# Tuning a nanobody against a DUF2461 protein

The target was a DUF2461 domain-containing protein from Bacteroidales, and the binder was a 125-residue nanobody. All structures and binding outcomes here were predicted by computer, not measured.

Target sequence: MKEIIDFFTELAKHNEKTWFDAHKAEYKTVKAQFDAFALEFMKGVEEFDPRVQGLGVNDITYRIYRDLRFTLDKSPYKTWHGVYVCPKGKKSGMSGYYIHFEPATDTYFLCAGLYNPEKDVVKSIREEIMCNGDKVVEALSLCEDFQLPWDKALKKIPAGFSATDKYSDYYRLRSFEIYKPVKKRDVLKKDFLKNALADFRRTYEYNEILNRCYDYAND

Starting nanobody: DVQLVESGGGLVNPGGSLRLSCAASGRISSNYIMGWFRQAPGKEREFVVAIDPGGDTYDAVSLEGRFTISRDNAKNTVYLQINSLRPEDTAVYYCASAPGIFEFLISDGDAYAYWGQGTLVTVSS

The starting design leaned mostly on its third binding loop, CDR3. There, Phe102, Phe104 and Leu105 sat on a largely aromatic target surface, while Glu103 and Asp108 formed salt bridges with target Lys152 and Lys78, respectively. CDR1 rested on target Glu118, and the framework met the target loop around Leu68 and Leu72.

Residues are numbered sequentially along each chain, not by an antibody scheme. Each round mutated the best nanobody so far, called the reference.

Round 1. The opening pair was p.Asp52Gln + p.Gly109Ala. Asp52 in CDR2 grazed target Asn116, and Gly109 in CDR3 had no lasting contact. Applied to this binder, the pair was predicted to be detrimental to binding. No reliable placement emerged. Position 109 may have needed glycine's small size or flexibility, but either mutation could have been responsible.

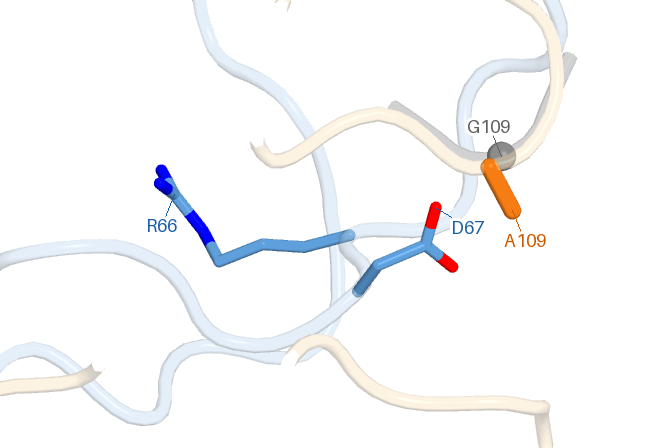
The p.Gly109Ala site near target Arg66 and Asp67, with the old residue in gray, the new in orange and target residues in blue. Each close-up shows one of several predicted models, with close polar atoms joined by dashes; the text follows the consensus of the predictions, so the two can differ.

Round 2. Next, p.Gly54Ser changed a CDR2 glycine with no regular partner on the target. With it applied, binding was expected to persist about unchanged, so the reference stayed. Ser54 brushed target Arg174, and binder Asn31 and Ser62 picked up contacts elsewhere, apparently too minor to matter.

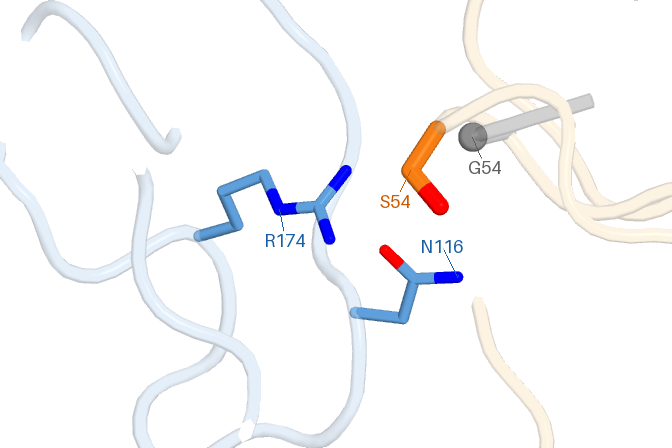
The p.Gly54Ser site with target Asn116 and Arg174.

Round 3. In CDR3, p.Gly100Glu replaced a glycine lying lightly against target Gly93, Tyr115 and Asn116. The predicted direction for binding was downward. The variant could not be placed with confidence, perhaps because a charged side chain did not fit where the loop ran so near the target.

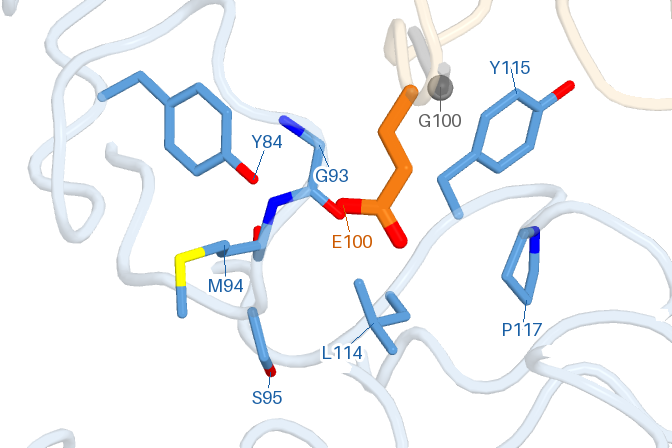
The p.Gly100Glu variant laid onto the reference pose, near target Tyr84, Gly93 and Tyr115.

Round 4. The pair p.Asp52Glu + p.Leu105Phe altered the aspartate beside target Asn116 and a CDR3 leucine seated on target Tyr62 and Trp80. Were the binder to take on both, the predicted result would be no real change in binding, and neither was kept. Glu52 still skimmed Asn116, while Phe105 also reached target Lys78 and Tyr98. Among other shifts, binder Phe104 lost Tyr98 and Asp110 lost its hydrogen bond to target Arg63, so gains and losses may have cancelled.

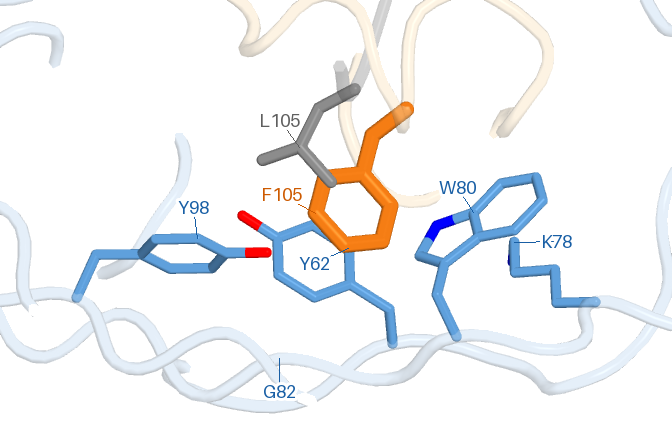
The p.Leu105Phe site among target Tyr62, Lys78, Trp80 and Tyr98.

Round 5. The mutation p.Phe102Pro removed a CDR3 aromatic ring nestled against target Tyr84, Tyr98, Cys111 and Tyr115. In this binder it was predicted to benefit binding, and the variant became the reference. Pro102 kept only Tyr115. Binder Asp110 gained a salt bridge to target Lys78, while Glu46 left target Leu68. Proline restricts the backbone, so a better-shaped loop may have outweighed the lost packing.

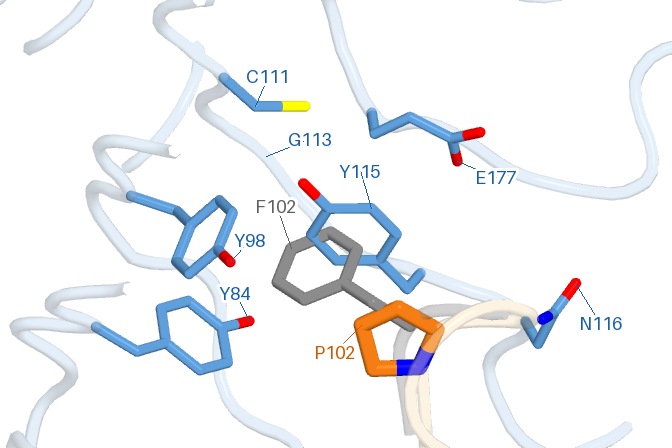
The p.Phe102Pro site with target Tyr84, Tyr98, Cys111 and Tyr115.

Round 6. Then came p.Ile28Thr + p.Pro99Arg. Ile28 in CDR1 made no consistent contact, and Pro99 in CDR3 lay on target Gly93. With both applied, binding was expected to strengthen, and both were carried forward. Arg99 formed a salt bridge with target Glu118, hydrogen-bonded to Tyr214 and Asn218, and lay against Tyr214, while Thr28 stayed unengaged. Arginine's long reach and charged tip offered the likelier explanation, though it was not tested alone.

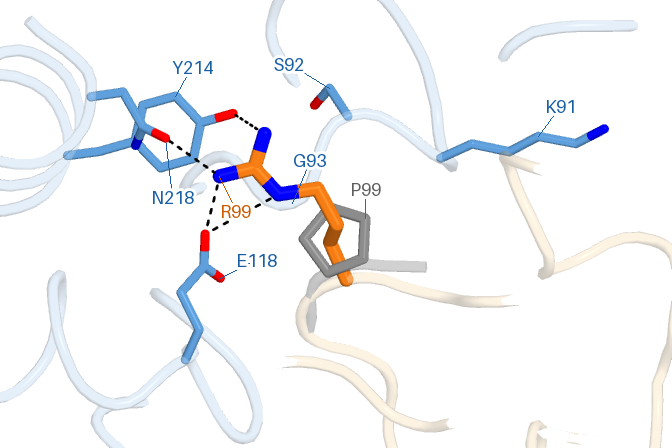
The p.Pro99Arg site with target Gly93, Glu118, Tyr214 and Asn218.

Round 7. The pair p.Arg99Pro + p.Gly100Tyr replaced that arginine, with its links to target Glu118, Tyr214 and Asn218, and the glycine skimming target Tyr115, Asn116 and Pro117. Predicted binding went sharply downward. No dependable pose was found. Lost polar bonds and crowding by the tyrosine ring were both plausible causes.

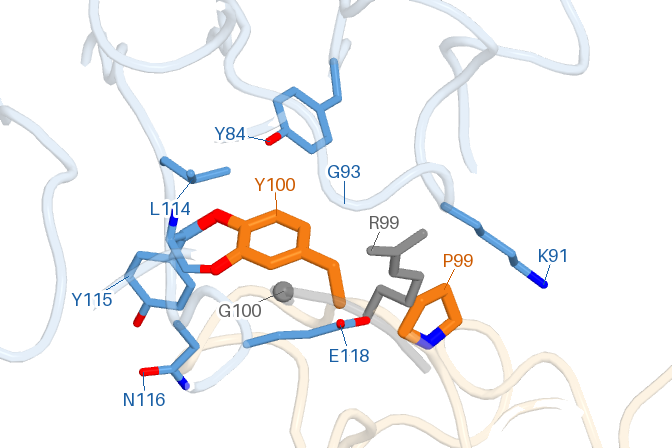
The p.Arg99Pro + p.Gly100Tyr sites near target Gly93, Tyr115 and Glu118.

Round 8. The same two residues, with the same partners, were changed by p.Arg99Asn + p.Gly100Lys. Were the binder to adopt these, the computed result would be a large loss of binding. Again the pose was uncertain. Asparagine lacks arginine's length and charge, and the setbacks with acidic, aromatic and basic residues at position 100 suggested a shortage of room there.

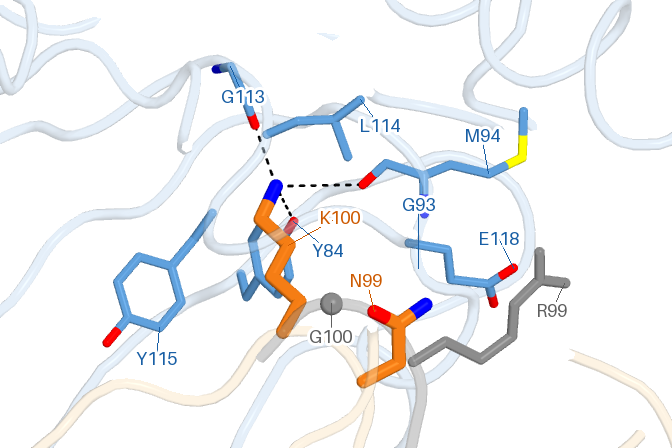
The p.Arg99Asn + p.Gly100Lys sites near target Tyr84, Gly93, Tyr115 and Glu118.

Round 9. With p.Pro102Glu, the proline resting on target Tyr115 became a flexible acid. Applied to the reference, this was predicted to be highly detrimental to binding. There was no trustworthy pose to inspect. Glutamate probably suited this aromatic patch less well than nonpolar proline or phenylalanine, and it may also have loosened the loop.

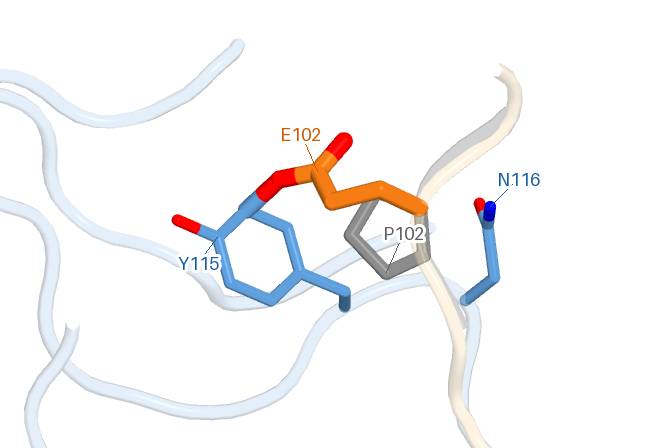
The p.Pro102Glu site beside target Tyr115 and Asn116.

Round 10. In CDR1, p.Asn31Trp + p.Tyr32Phe changed two residues that leaned on target Glu118. With the pair in place, binding was expected to weaken. Trp31 spread across target Glu118, Lys119 and Asp120, but Phe32 only grazed Glu118, and binder Glu103 lost a hydrogen bond to target Asn116. Greasier side chains may have been a poor match for this charged stretch.

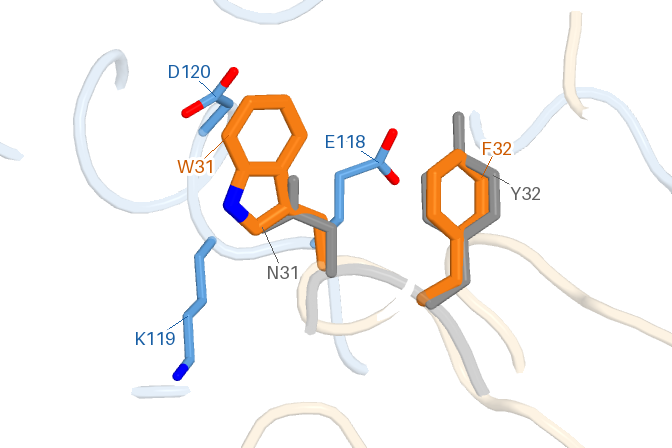
The p.Asn31Trp + p.Tyr32Phe sites with target Glu118, Lys119 and Asp120.

Round 11. The pair p.Ile33Thr + p.Asp52Asn altered CDR1 and CDR2 residues that had no stable target contact in the reference. The direction of predicted binding was sharply upward, making this the new reference. Thr33 remained unengaged and Asn52 merely brushed target Asn116. Elsewhere, binder Phe47 gained a backbone hydrogen bond with target Leu68, and Pro53 settled onto target Pro117 and Glu118, although salt bridges to target Asp120 and Lys90 were lost. The mutated residues' own contacts did not explain the gain, which may have come from a shift in how the nanobody sat.

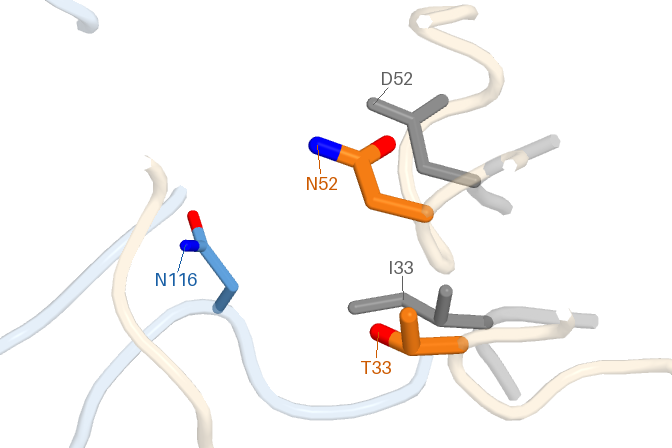
The p.Ile33Thr + p.Asp52Asn sites with target Asn116.

Round 12. Next was p.Glu103Leu + p.Tyr112Arg, both in CDR3. Glu103 had a salt bridge to target Lys152 and a hydrogen bond to Asn116, while the Tyr112 backbone bonded to target Lys91. Were the binder to take on both, the modelled result would be a large loss of binding. No convincing pose remained. Leucine could not supply glutamate's polar bonds, and arginine may have been repelled by Lys91, but the effects were not separated.

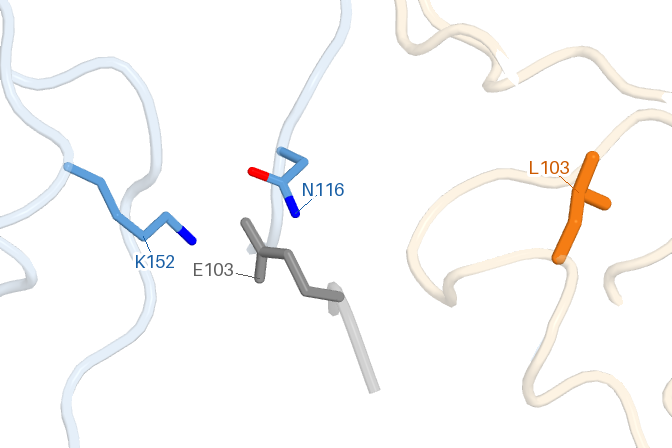
The p.Glu103Leu site, with the variant laid onto the reference pose near target Asn116 and Lys152.

Round 13. The mutation p.Ala111Asp put a charge on a CDR3 residue that just reached target Lys91. In this binder it was predicted to be very damaging to binding. Asp111 made only glancing contact with target Tyr62, Lys90 and Lys91. Binder Asp110 lost its salt bridge to target Lys78, Tyr112 its backbone bond to Lys91, and Phe47 its packing with target Phe70. The extra acid seemingly disturbed its neighbours without earning a salt bridge of its own.

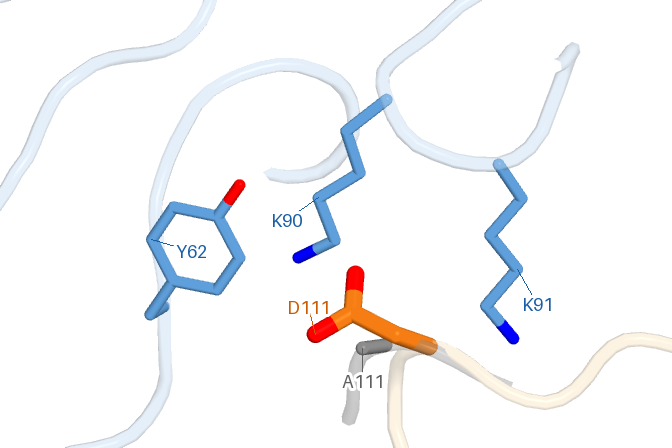
The p.Ala111Asp site with target Tyr62, Lys90 and Lys91.

Round 14. The pair p.Arg99Pro + p.Pro102Phe restored two starting residues, replacing the arginine bonded to target Glu118, Tyr214 and Asn218 and the proline on target Tyr115. With both applied, binding was expected to weaken greatly. Pro99 and Phe102 recovered their original contacts, but the arginine's network vanished, as did framework contacts with target Asp67 and Leu68. This agreed with rounds 5 and 6 and suggested that CDR3 influenced how the framework sat.

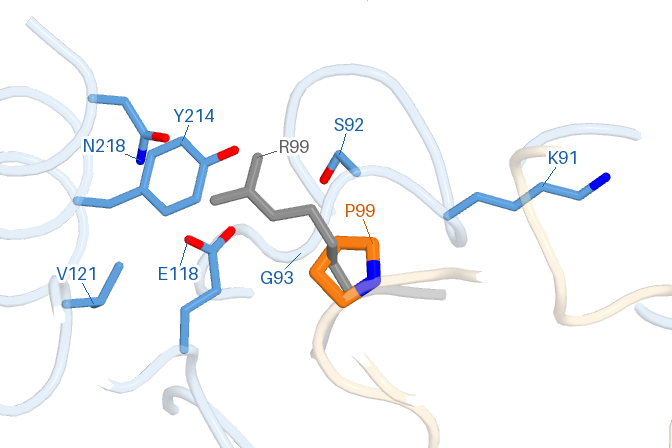
The p.Arg99Pro site with target Gly93, Glu118, Tyr214 and Asn218.

## The best design

The best design came from round 11 and carried p.Ile28Thr + p.Ile33Thr + p.Asp52Asn + p.Pro99Arg + p.Phe102Pro. It was predicted to bind far better than the start, with a confidently modelled interface.

Final nanobody: DVQLVESGGGLVNPGGSLRLSCAASGRTSSNYTMGWFRQAPGKEREFVVAINPGGDTYDAVSLEGRFTISRDNAKNTVYLQINSLRPEDTAVYYCASARGIPEFLISDGDAYAYWGQGTLVTVSS

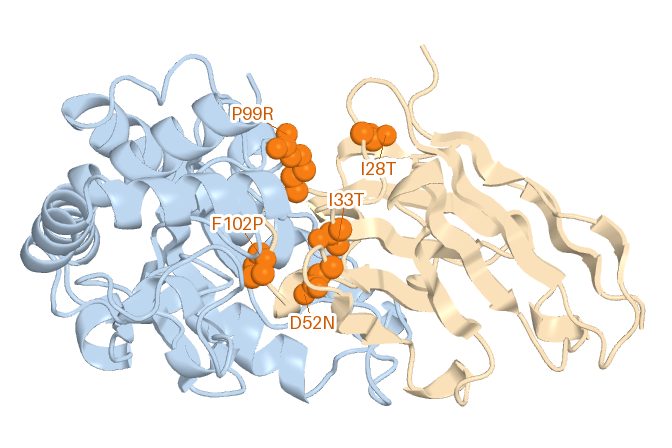
The final complex, with the target in pale blue, the binder in pale orange and side chains that differ from the start as orange spheres.

## What the target wanted

The predictions favored a CDR3 with nonpolar packing flanked by charged anchors. Binder Pro102, Phe104 and Leu105 covered the target's aromatic surface, with proline preferred at 102 despite touching less. The anchors were a long, basic Arg99 facing target Glu118, an acidic Glu103 facing target Lys152, and acidic Asp108 and Asp110 facing target Lys78. Outside CDR3, binder Phe37, Arg45, Glu46 and Phe47 held the target loop from Asp67 to Phe70, and Asp56 paired with target Arg174. Small, neutral, polar residues at binder positions 33 and 52 were favored as a pair.

The predictions argued against acids at binder positions 100, 102 and 111, and glycine looked safest at 100. With less certainty, because the mutations came in pairs, they also argued against giving up Arg99 or Glu103, enlarging Gly109, or making positions 31 and 32 more hydrophobic.